Fitting a Nanobody to a DUF6894 Domain

How does a protein grip a surface that is both charged and greasy? Our target, a DUF6894 domain-containing protein from Alphaproteobacteria, offers an acidic loop, hydrophobic strand residues and a largely polar helix face. A binder must cover the hydrophobic parts while replacing the water it takes from the polar ones.

Here is the target: MAYTLMPLFFFNVFNDAVTMDDEGAELVDAQAARAHAVKNARSLAAECVLHGYFIASNRIEIEDENRVVVDTVRFDEAVDLRP

And here is the starting nanobody: EVQLVESGGGLVQPGGSLRLSCAASGFTSDFHSMAWFRQAPGKEREGVSGIGSSGRRTYYADSVKGRFTISSDNAKNTVYLQMNSLRPEDTAVYYCARAVGYARNILDEEEYDYWGKGTLVTVSS

Predicted structure:
């Protein structure tokens, strides 16, 4: 029962390089996977800001366990940019 | 304020064991890599062992394979290095390091953004 409710998702980071996630995370559904990606995009963006930059088109691609892209979170989607 | 604090170093006889700990605090990202590096007197710092954020991927320098084991306890934000069958050439200051995001080359020190102050391990008769 519980095994079928914790699918595996992979979070590939596209910033100044492409870093493929080969560990993945077990999350209850794709909505949880998106929340996980948003949290981590914000953390990565904060590190960029410490170095004086922010690249809005950086993104995290979310793949399911079959390596099919099911969602994408851009850093300018994760971080609310205000004038 | 992020912080990495190593502990567990000391003096041990050849063939002995030590367990190093690295406690991380202040980090908010679940995406990370952690590694142990060491620097012996008069030598360049070298990668020893690394671990991915979930603890499922582990890496070892050839010189320590089979003798050292890296592990993590994510609930405690702590990474461990179990060092068995210690040799005099393992004498060094051991540093814990953390990359923001995933490290592409986990034993390359240039991948790491945050470093502890180190803990001394001396293996001597």
């Amino acid at each position: 029962m519980a095994y079928t409710l914790m699918p595996l998702f992979f979070f590939n980071v596209f910033n100044d390089a492409v870093t493929m996630d080969d560990e993945g995370a077990e999350l209850v559904d794709a909505q949880a996977a998106r929340a996980h990606a948003v949290k981590n995009a914000r953390s990565l963006a904060a590190e960029c800001v410490l170095h004086g930059y922010f690249i809005a088109s950086n993104r995290i691609e979310i793949e399911d366990e079959n390596r099919v892209v099911v969602d994408t979170v851009r850093f300018d989607e994760a971080v609310d940019l205000r004038p | 304020e992020v912080q990495l604090v190593e502990s567990g170093g000391g003096l041990v006889q050849p063939g002995g064991s030590l367990r190093l700990s690295c406690a991380a605090s202040g980090f908010t990202s679940d995406f990370h890599s952690m590694a142990w590096f060491r620097q012996a007197p008069g030598k360049e710092r070298e990668g020893v062992s690394g671990i991915g954020s979930s603890g499922r991927r582990t890496y070892y320098a050839d010189s320590v394979k089979g003798r050292f084991t890296i592990s993590s306890d994510n609930a405690k934000n702590t990474v461990y290095l179990q060092m068995n069958s210690l040799r005099p050439e393992d004498t060094a200051v051991y540093y814990c390091a953390r990359a923001v995001g995933y490290a592409r080359n986990i034993l390359d020190e240039e991948e790491y953004d945050y470093w502890g102050k180190g803990t001394l391990v001396t293996v001597s008769s």

All the structures and binding outcomes we discuss are computed, not measured. Numbering is sequential along each chain, with no antibody scheme. Mutations are always in the binder, and each candidate is built from and compared with the best design so far, the incumbent.

We begin with G52N, in CDR2, where glycine only grazes target E23. Compared with the incumbent, it produces looser predicted binding. No reliable pose emerges, but the position may have little room for a side chain.

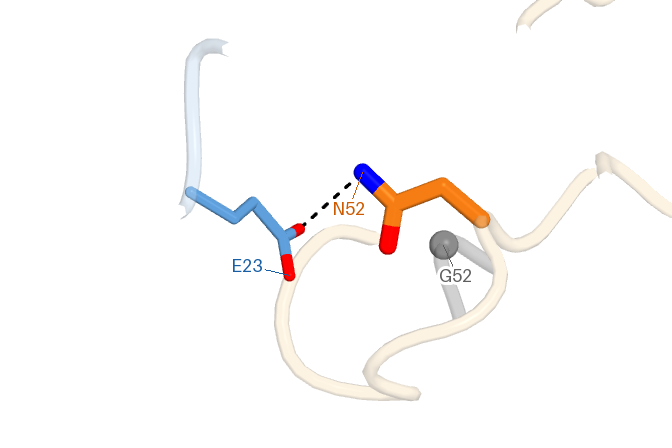
G52N beside target E23, with the old side chain gray, the new one orange and target residues blue. These views use one predicted model apiece and draw its polar contacts as dashes; the text goes by what most predictions agree on, which may be fewer bonds.

Next is D30I/S54N/V100F/Y102F. On the target, D30 forms a salt bridge with K39, S54 hydrogen-bonds to E23, V100 rests on E47, and Y102 hydrogen-bonds to the F11 backbone. The predicted verdict is reduced binding. The pose is uncertain, and although lost polar contacts are a plausible cause, we cannot single out one mutation.

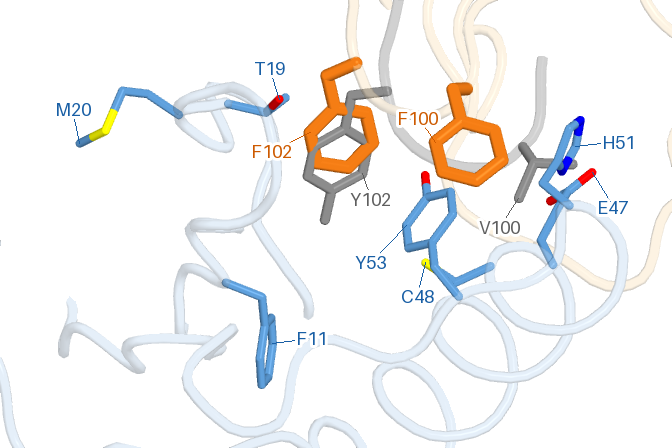
Y102F and V100F, with target residues including F11, T19, M20 and E47.

G101L changes a CDR3 glycine that just brushes target L44. The computed outcome is a large gain in binding. Leucine packs against target V13, T19 and L44, probably burying hydrophobic surface that glycine leaves uncovered. The binder gives up contacts with target E47 but adds hydrogen bonds to the acidic loop. This becomes the incumbent.

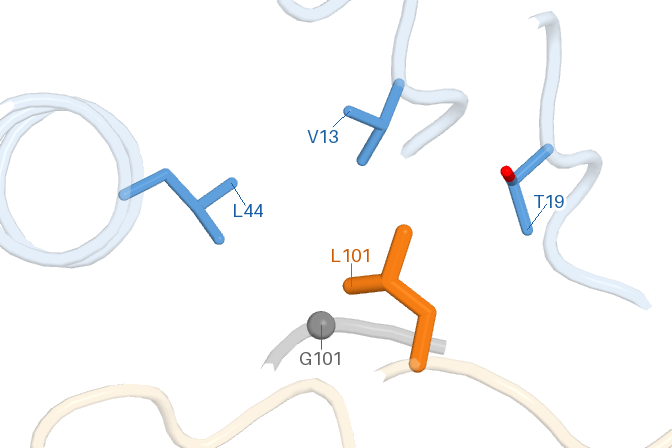
G101L with target V13, T19 and L44.

Now take S53Y, where serine hydrogen-bonds to target E23 through both side chain and backbone. The predicted binding call is no change. Tyrosine keeps the backbone bond, hydrogen-bonds to target D21 and lies along the loop through A25. Those additions may only repay the lost serine bond, and the incumbent stays.

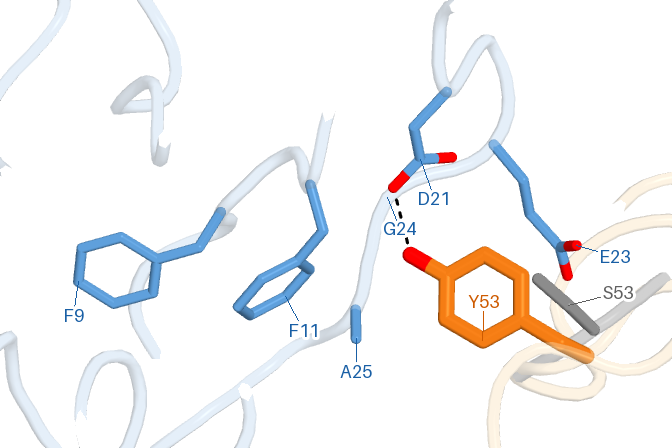
S53Y with target residues including D21, E23, G24 and A25.

The binder is next changed by G52Q, at the glycine skimming target E23. What follows for predicted binding is severe impairment. There is no trustworthy pose, though crowding would fit both this result and the asparagine one.

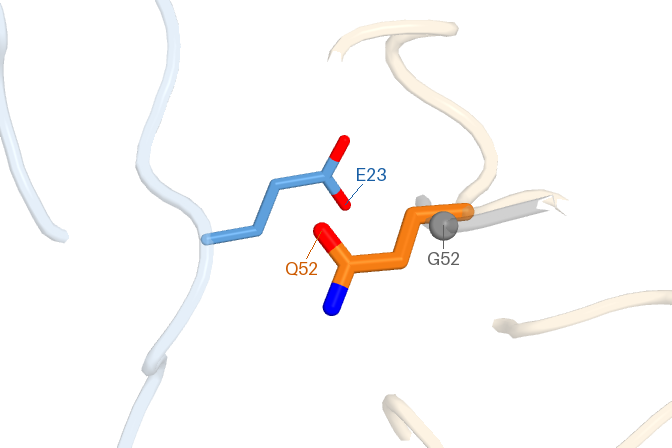
G52Q laid onto the earlier design's pose, near target E23.

H32Y replaces a CDR1 histidine with no steady target contact. It produces equivalent binding in the model. Tyrosine finds no lasting partner either, and we leave it aside.

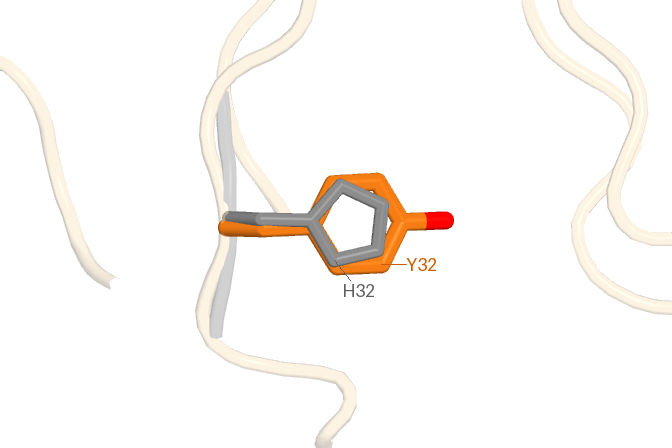
H32Y, with no target residue close enough to draw.

F31H alters the CDR1 ring that packs against target F11, V13, N40 and I60. The verdict is sharply reduced predicted binding. The complex cannot be placed with confidence; presumably this mostly hydrophobic patch poorly repays the cost of stripping water from histidine.

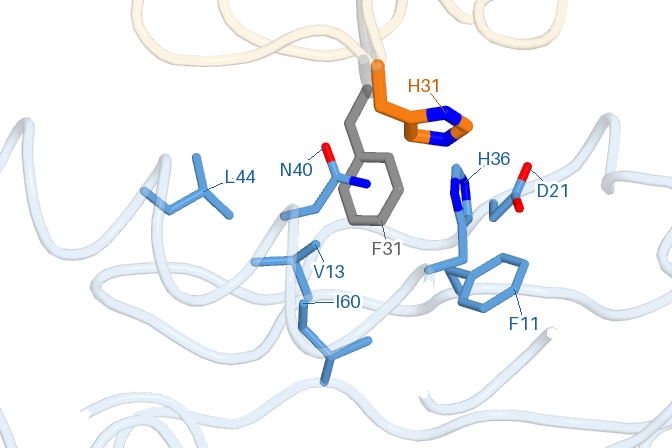
F31H laid onto the earlier design's pose, with target residues including F11, V13, N40 and I60.

Consider H32Y/S53W/V100F/L101G. Binder H32 and V100 have no steady contacts, S53 bonds to target E23, and L101 covers target V13, T19 and L44. The predicted outcome is no real change, so the incumbent holds. Tryptophan spreads over the acidic loop, reaches target F11 and H36, and hydrogen-bonds to D21, while position 101 loses its packing. A gain may be cancelling a loss.

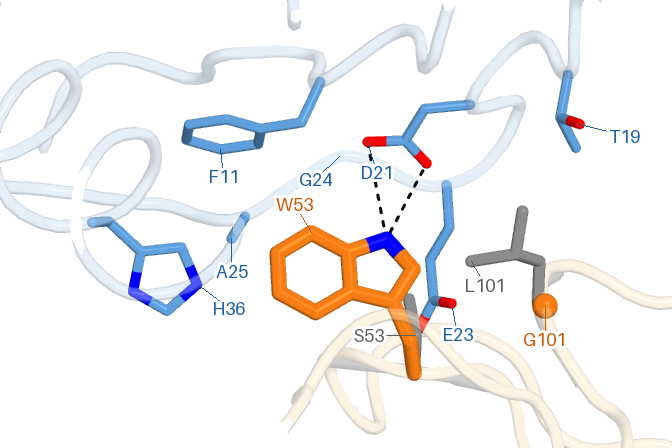
S53W and L101G, with target residues including F11, T19, D21, E23 and H36.

In H32Y/S53Y/I106L/D113A, only S53 starts with a steady target partner, E23. The computed binding call is a gain, and all four mutations carry forward. Binder Y53 again covers the loop and bonds to target D21, and binder F31 recovers a backbone hydrogen bond to target N40. The other three new residues make no steady contact. Since H32Y and S53Y were each neutral alone, we cannot assign the credit.

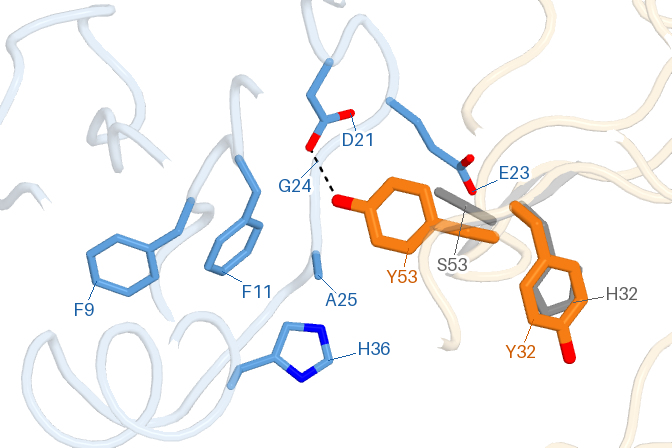
S53Y and H32Y, with target residues including D21, E23, A25 and H36.

We then change the binder by N105G, at a CDR3 asparagine with no steady hold on the target. What follows is a predicted impairment. Glycine makes no contact either, but binder R56 loses a salt bridge to target E26. Perhaps a more flexible CDR3 unsettles the fit indirectly.

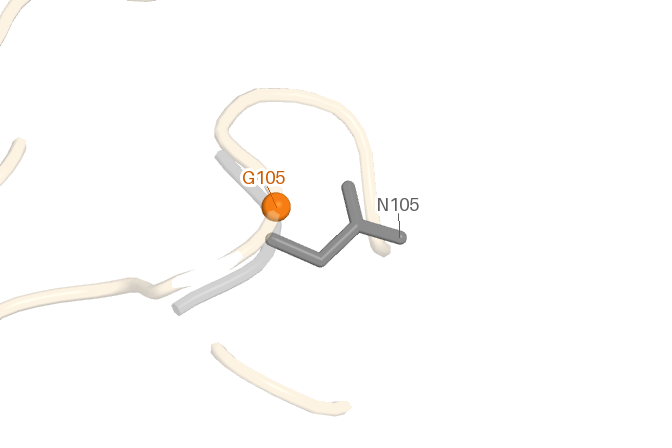
N105G, with no target residue near enough to show.

D30H/Y53H/R56H/Y102Q involves all three binding loops. On the target, D30 pairs with K39, Y53 bonds to D21, R56 engages E23 and E26, and Y102 bonds to the F11 backbone. This candidate produces much looser predicted binding, with no dependable pose. Giving up two salt bridges and two tyrosine rings together is probably too much.

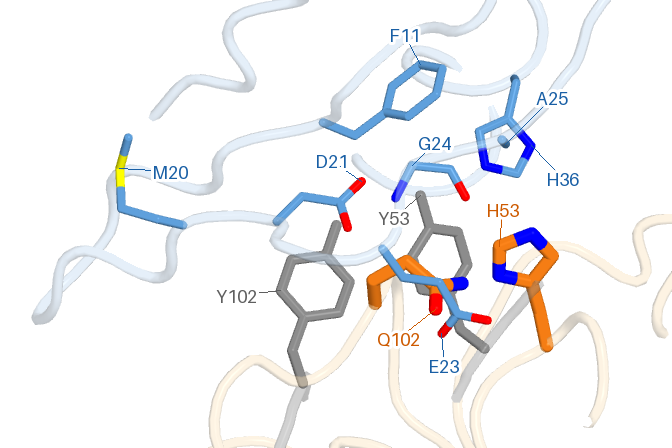
Y53H and Y102Q, with target residues including F11, M20, D21 and E23.

G52H puts a ring where glycine lightly touches target E23. The modelled verdict is greatly reduced binding. No clear pose results, and the position may need glycine's small size or its backbone freedom.

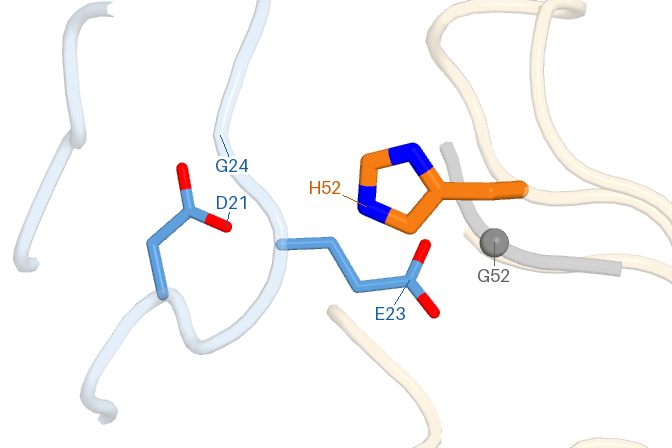
G52H with target D21, E23 and G24.

Next comes G52T/Y53I/R57N/L101I. Binder G52 grazes target E23, Y53 lies along the acidic loop, R57 holds target D22 and E23, and L101 covers target V13 and T19. The predicted outcome is a large loss of binding. The pose is unresolved; replacing G52 is a suspect, but is not isolated here.

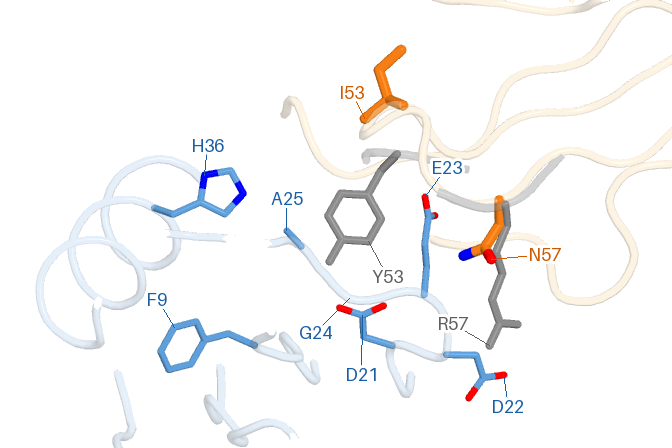
Y53I and R57N laid onto the earlier design's pose, with target residues including D21, D22 and E23.

In T28Y/F31L/G52R/R56Y, T28 starts out bonded to target S43, F31 sits on the hydrophobic patch, and G52 and R56 meet target E23. The predicted binding call is a heavy loss. Binder R52 forms salt bridges with target D21, D22 and E23, yet binder Y53 and S54 lose their backbone bonds to E23, and L31 touches only target N40. Matching charges apparently cannot make up for the disturbed fit.

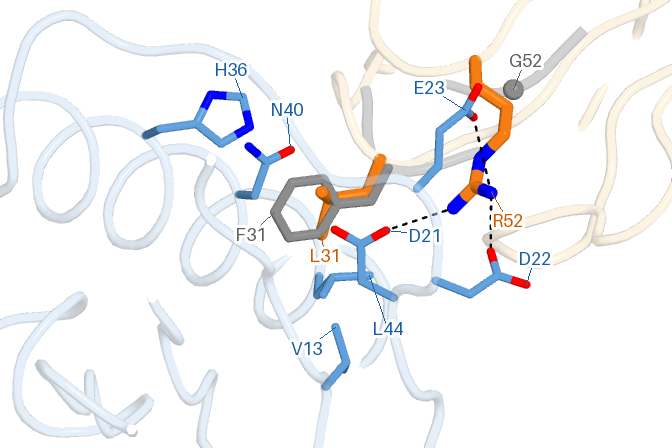
F31L and G52R, with target residues including D21, D22, E23 and N40.

The binder is now changed by F31L alone, where phenylalanine touches target F11, V13, H36, N40 and I60. What follows in the prediction is impairment. Leucine keeps F11, H36 and N40 but misses V13 and I60. Taken with histidine, this suggests that both size and hydrophobicity matter.

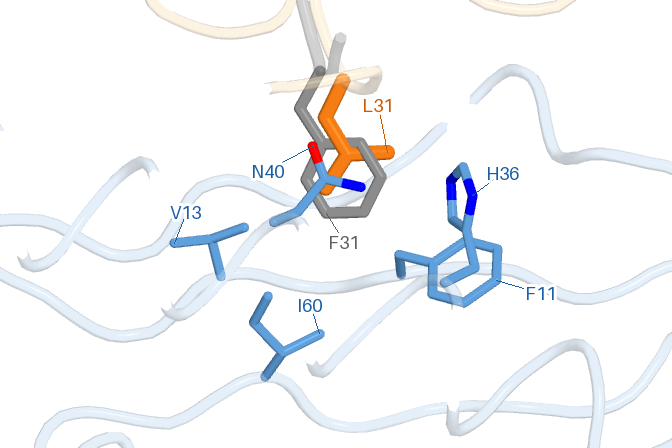
F31L with target F11, V13, H36, N40 and I60.

L101G removes the side chain lying on target V13 and T19. Against the incumbent, it produces looser computed binding. Glycine makes no steady contact, which supports our reading that leucine contributes by covering this surface.

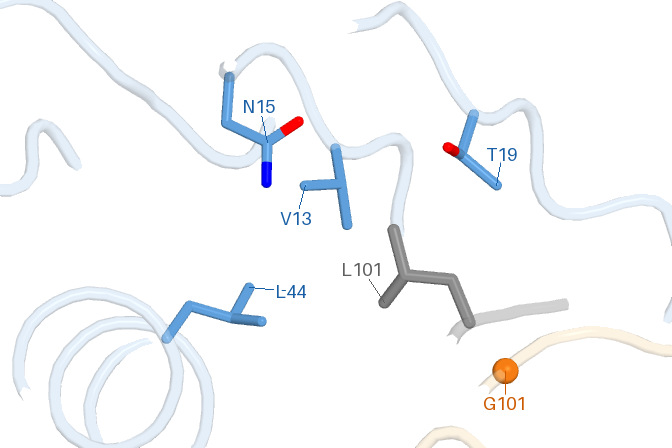
L101G with target V13, N15, T19 and L44.

S54L replaces a CDR2 serine that hydrogen-bonds to target E23 and the G24 backbone. The verdict is much reduced predicted binding, without a credible pose. Leucine is bulkier and has no hydroxyl, so it probably crowds the loop and leaves polar groups unpaired.

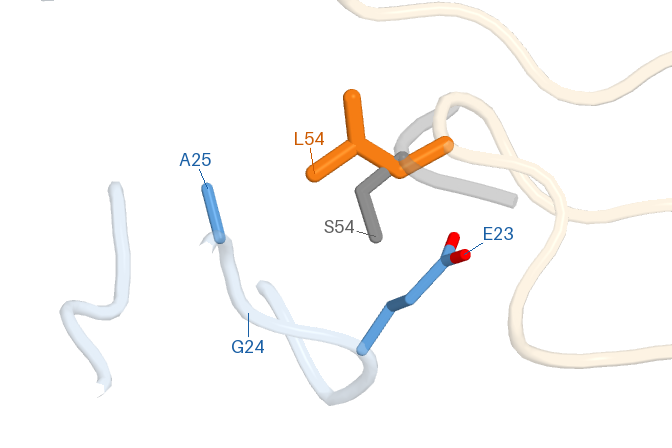
S54L with target E23, G24 and A25.

Now consider F31T/R57H/L101S/Y102F. Binder F31 and L101 share target V13, R57 bonds to the target D22 backbone, and Y102 to that of F11. The computed outcome is a loss of binding. T31 touches only target H36, S101 shifts to target L44, and both of those backbone bonds disappear, as do CDR1 bonds to target N40 and S43. The cost may be shared among the mutations.

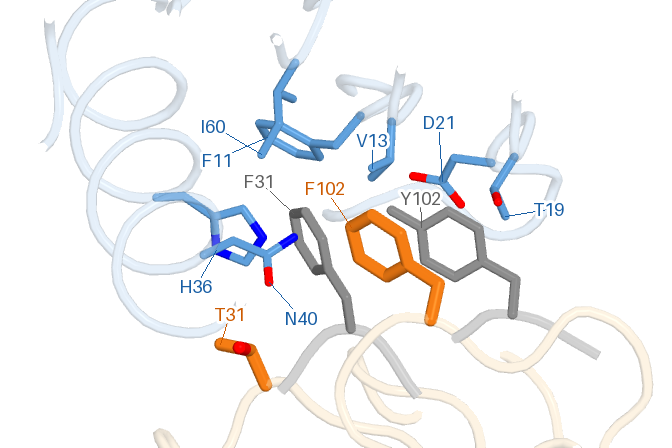
Y102F and F31T, with target residues including F11, V13, H36 and N40.

S29F changes a CDR1 serine that hydrogen-bonds to target N40. The predicted binding call is a gain, and we keep it. The phenylalanine itself makes no steady target contact. Instead, binder F31 picks up target K39 and S43, and binder Y32 bonds to S43, while binder T28 and D30 lose polar contacts. CDR1 may be settling differently against the helix, though the contacts alone do not explain the gain.

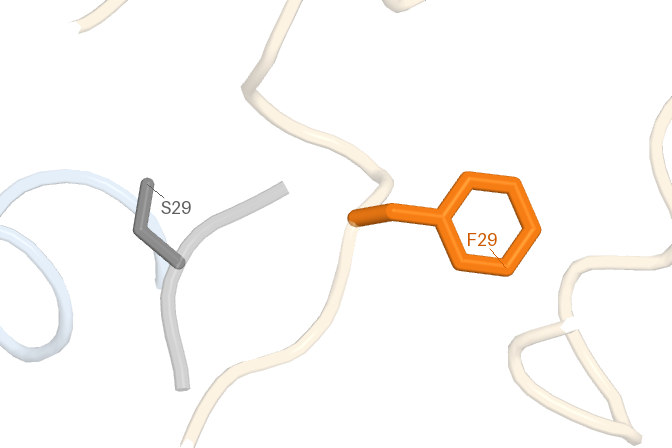
S29F, with the old binder laid onto the new pose and no target residue close enough to draw.

That candidate is our overall best, carrying S29F/H32Y/S53Y/G101L/I106L/D113A. It has a confidently modelled interface and is predicted to bind far better than the start.

Its sequence is: EVQLVESGGGLVQPGGSLRLSCAASGFTFDFYSMAWFRQAPGKEREGVSGIGYSGRRTYYADSVKGRFTISSDNAKNTVYLQMNSLRPEDTAVYYCARAVLYARNLLDEEEYAYWGKGTLVTVSS

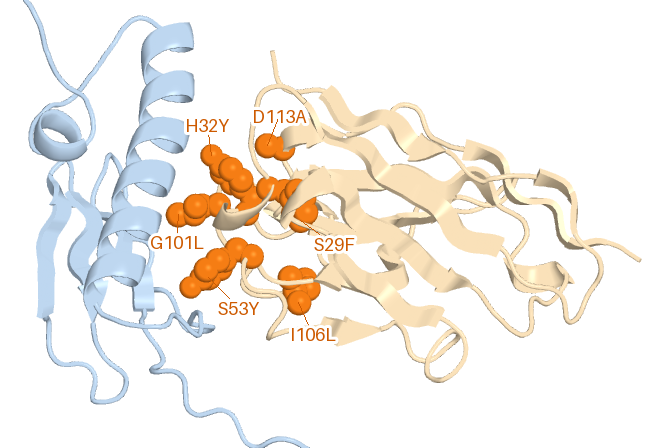
The whole final complex, with the target pale blue, the binder pale orange and side chains that differ from the start as orange spheres.

So what does this target want? At its acidic loop, the predictions favor a close hydrogen-bonding fit, with the backbone of binder residues 53 to 57 gathered around target E23. That means glycine at 52 and a small polar serine at 54. Position 53 accepts serine or a tyrosine reaching target D21. Arginines at 56 and 57 suit the local charge, though neither was tested alone.

On the strands, the predictions favor leucine at binder 101, over target V13 and T19. Beside it, binder Y102 bonds to the target F11 backbone, although it too was only changed in combinations. At the helix they favor phenylalanine at binder 31, which ends up against target H36, K39, N40 and S43, apparently helped indirectly by phenylalanine at 29. Binder Y32 bonds to target S43, while binder R98 and Y114 hold target E47.

The predictions argue against any of the side chains tried at binder 52, hydrophobic bulk at 54, a smaller or more polar residue at 31, and glycine at 101 or 105. They favor fitting this surface closely over simply adding opposite charge.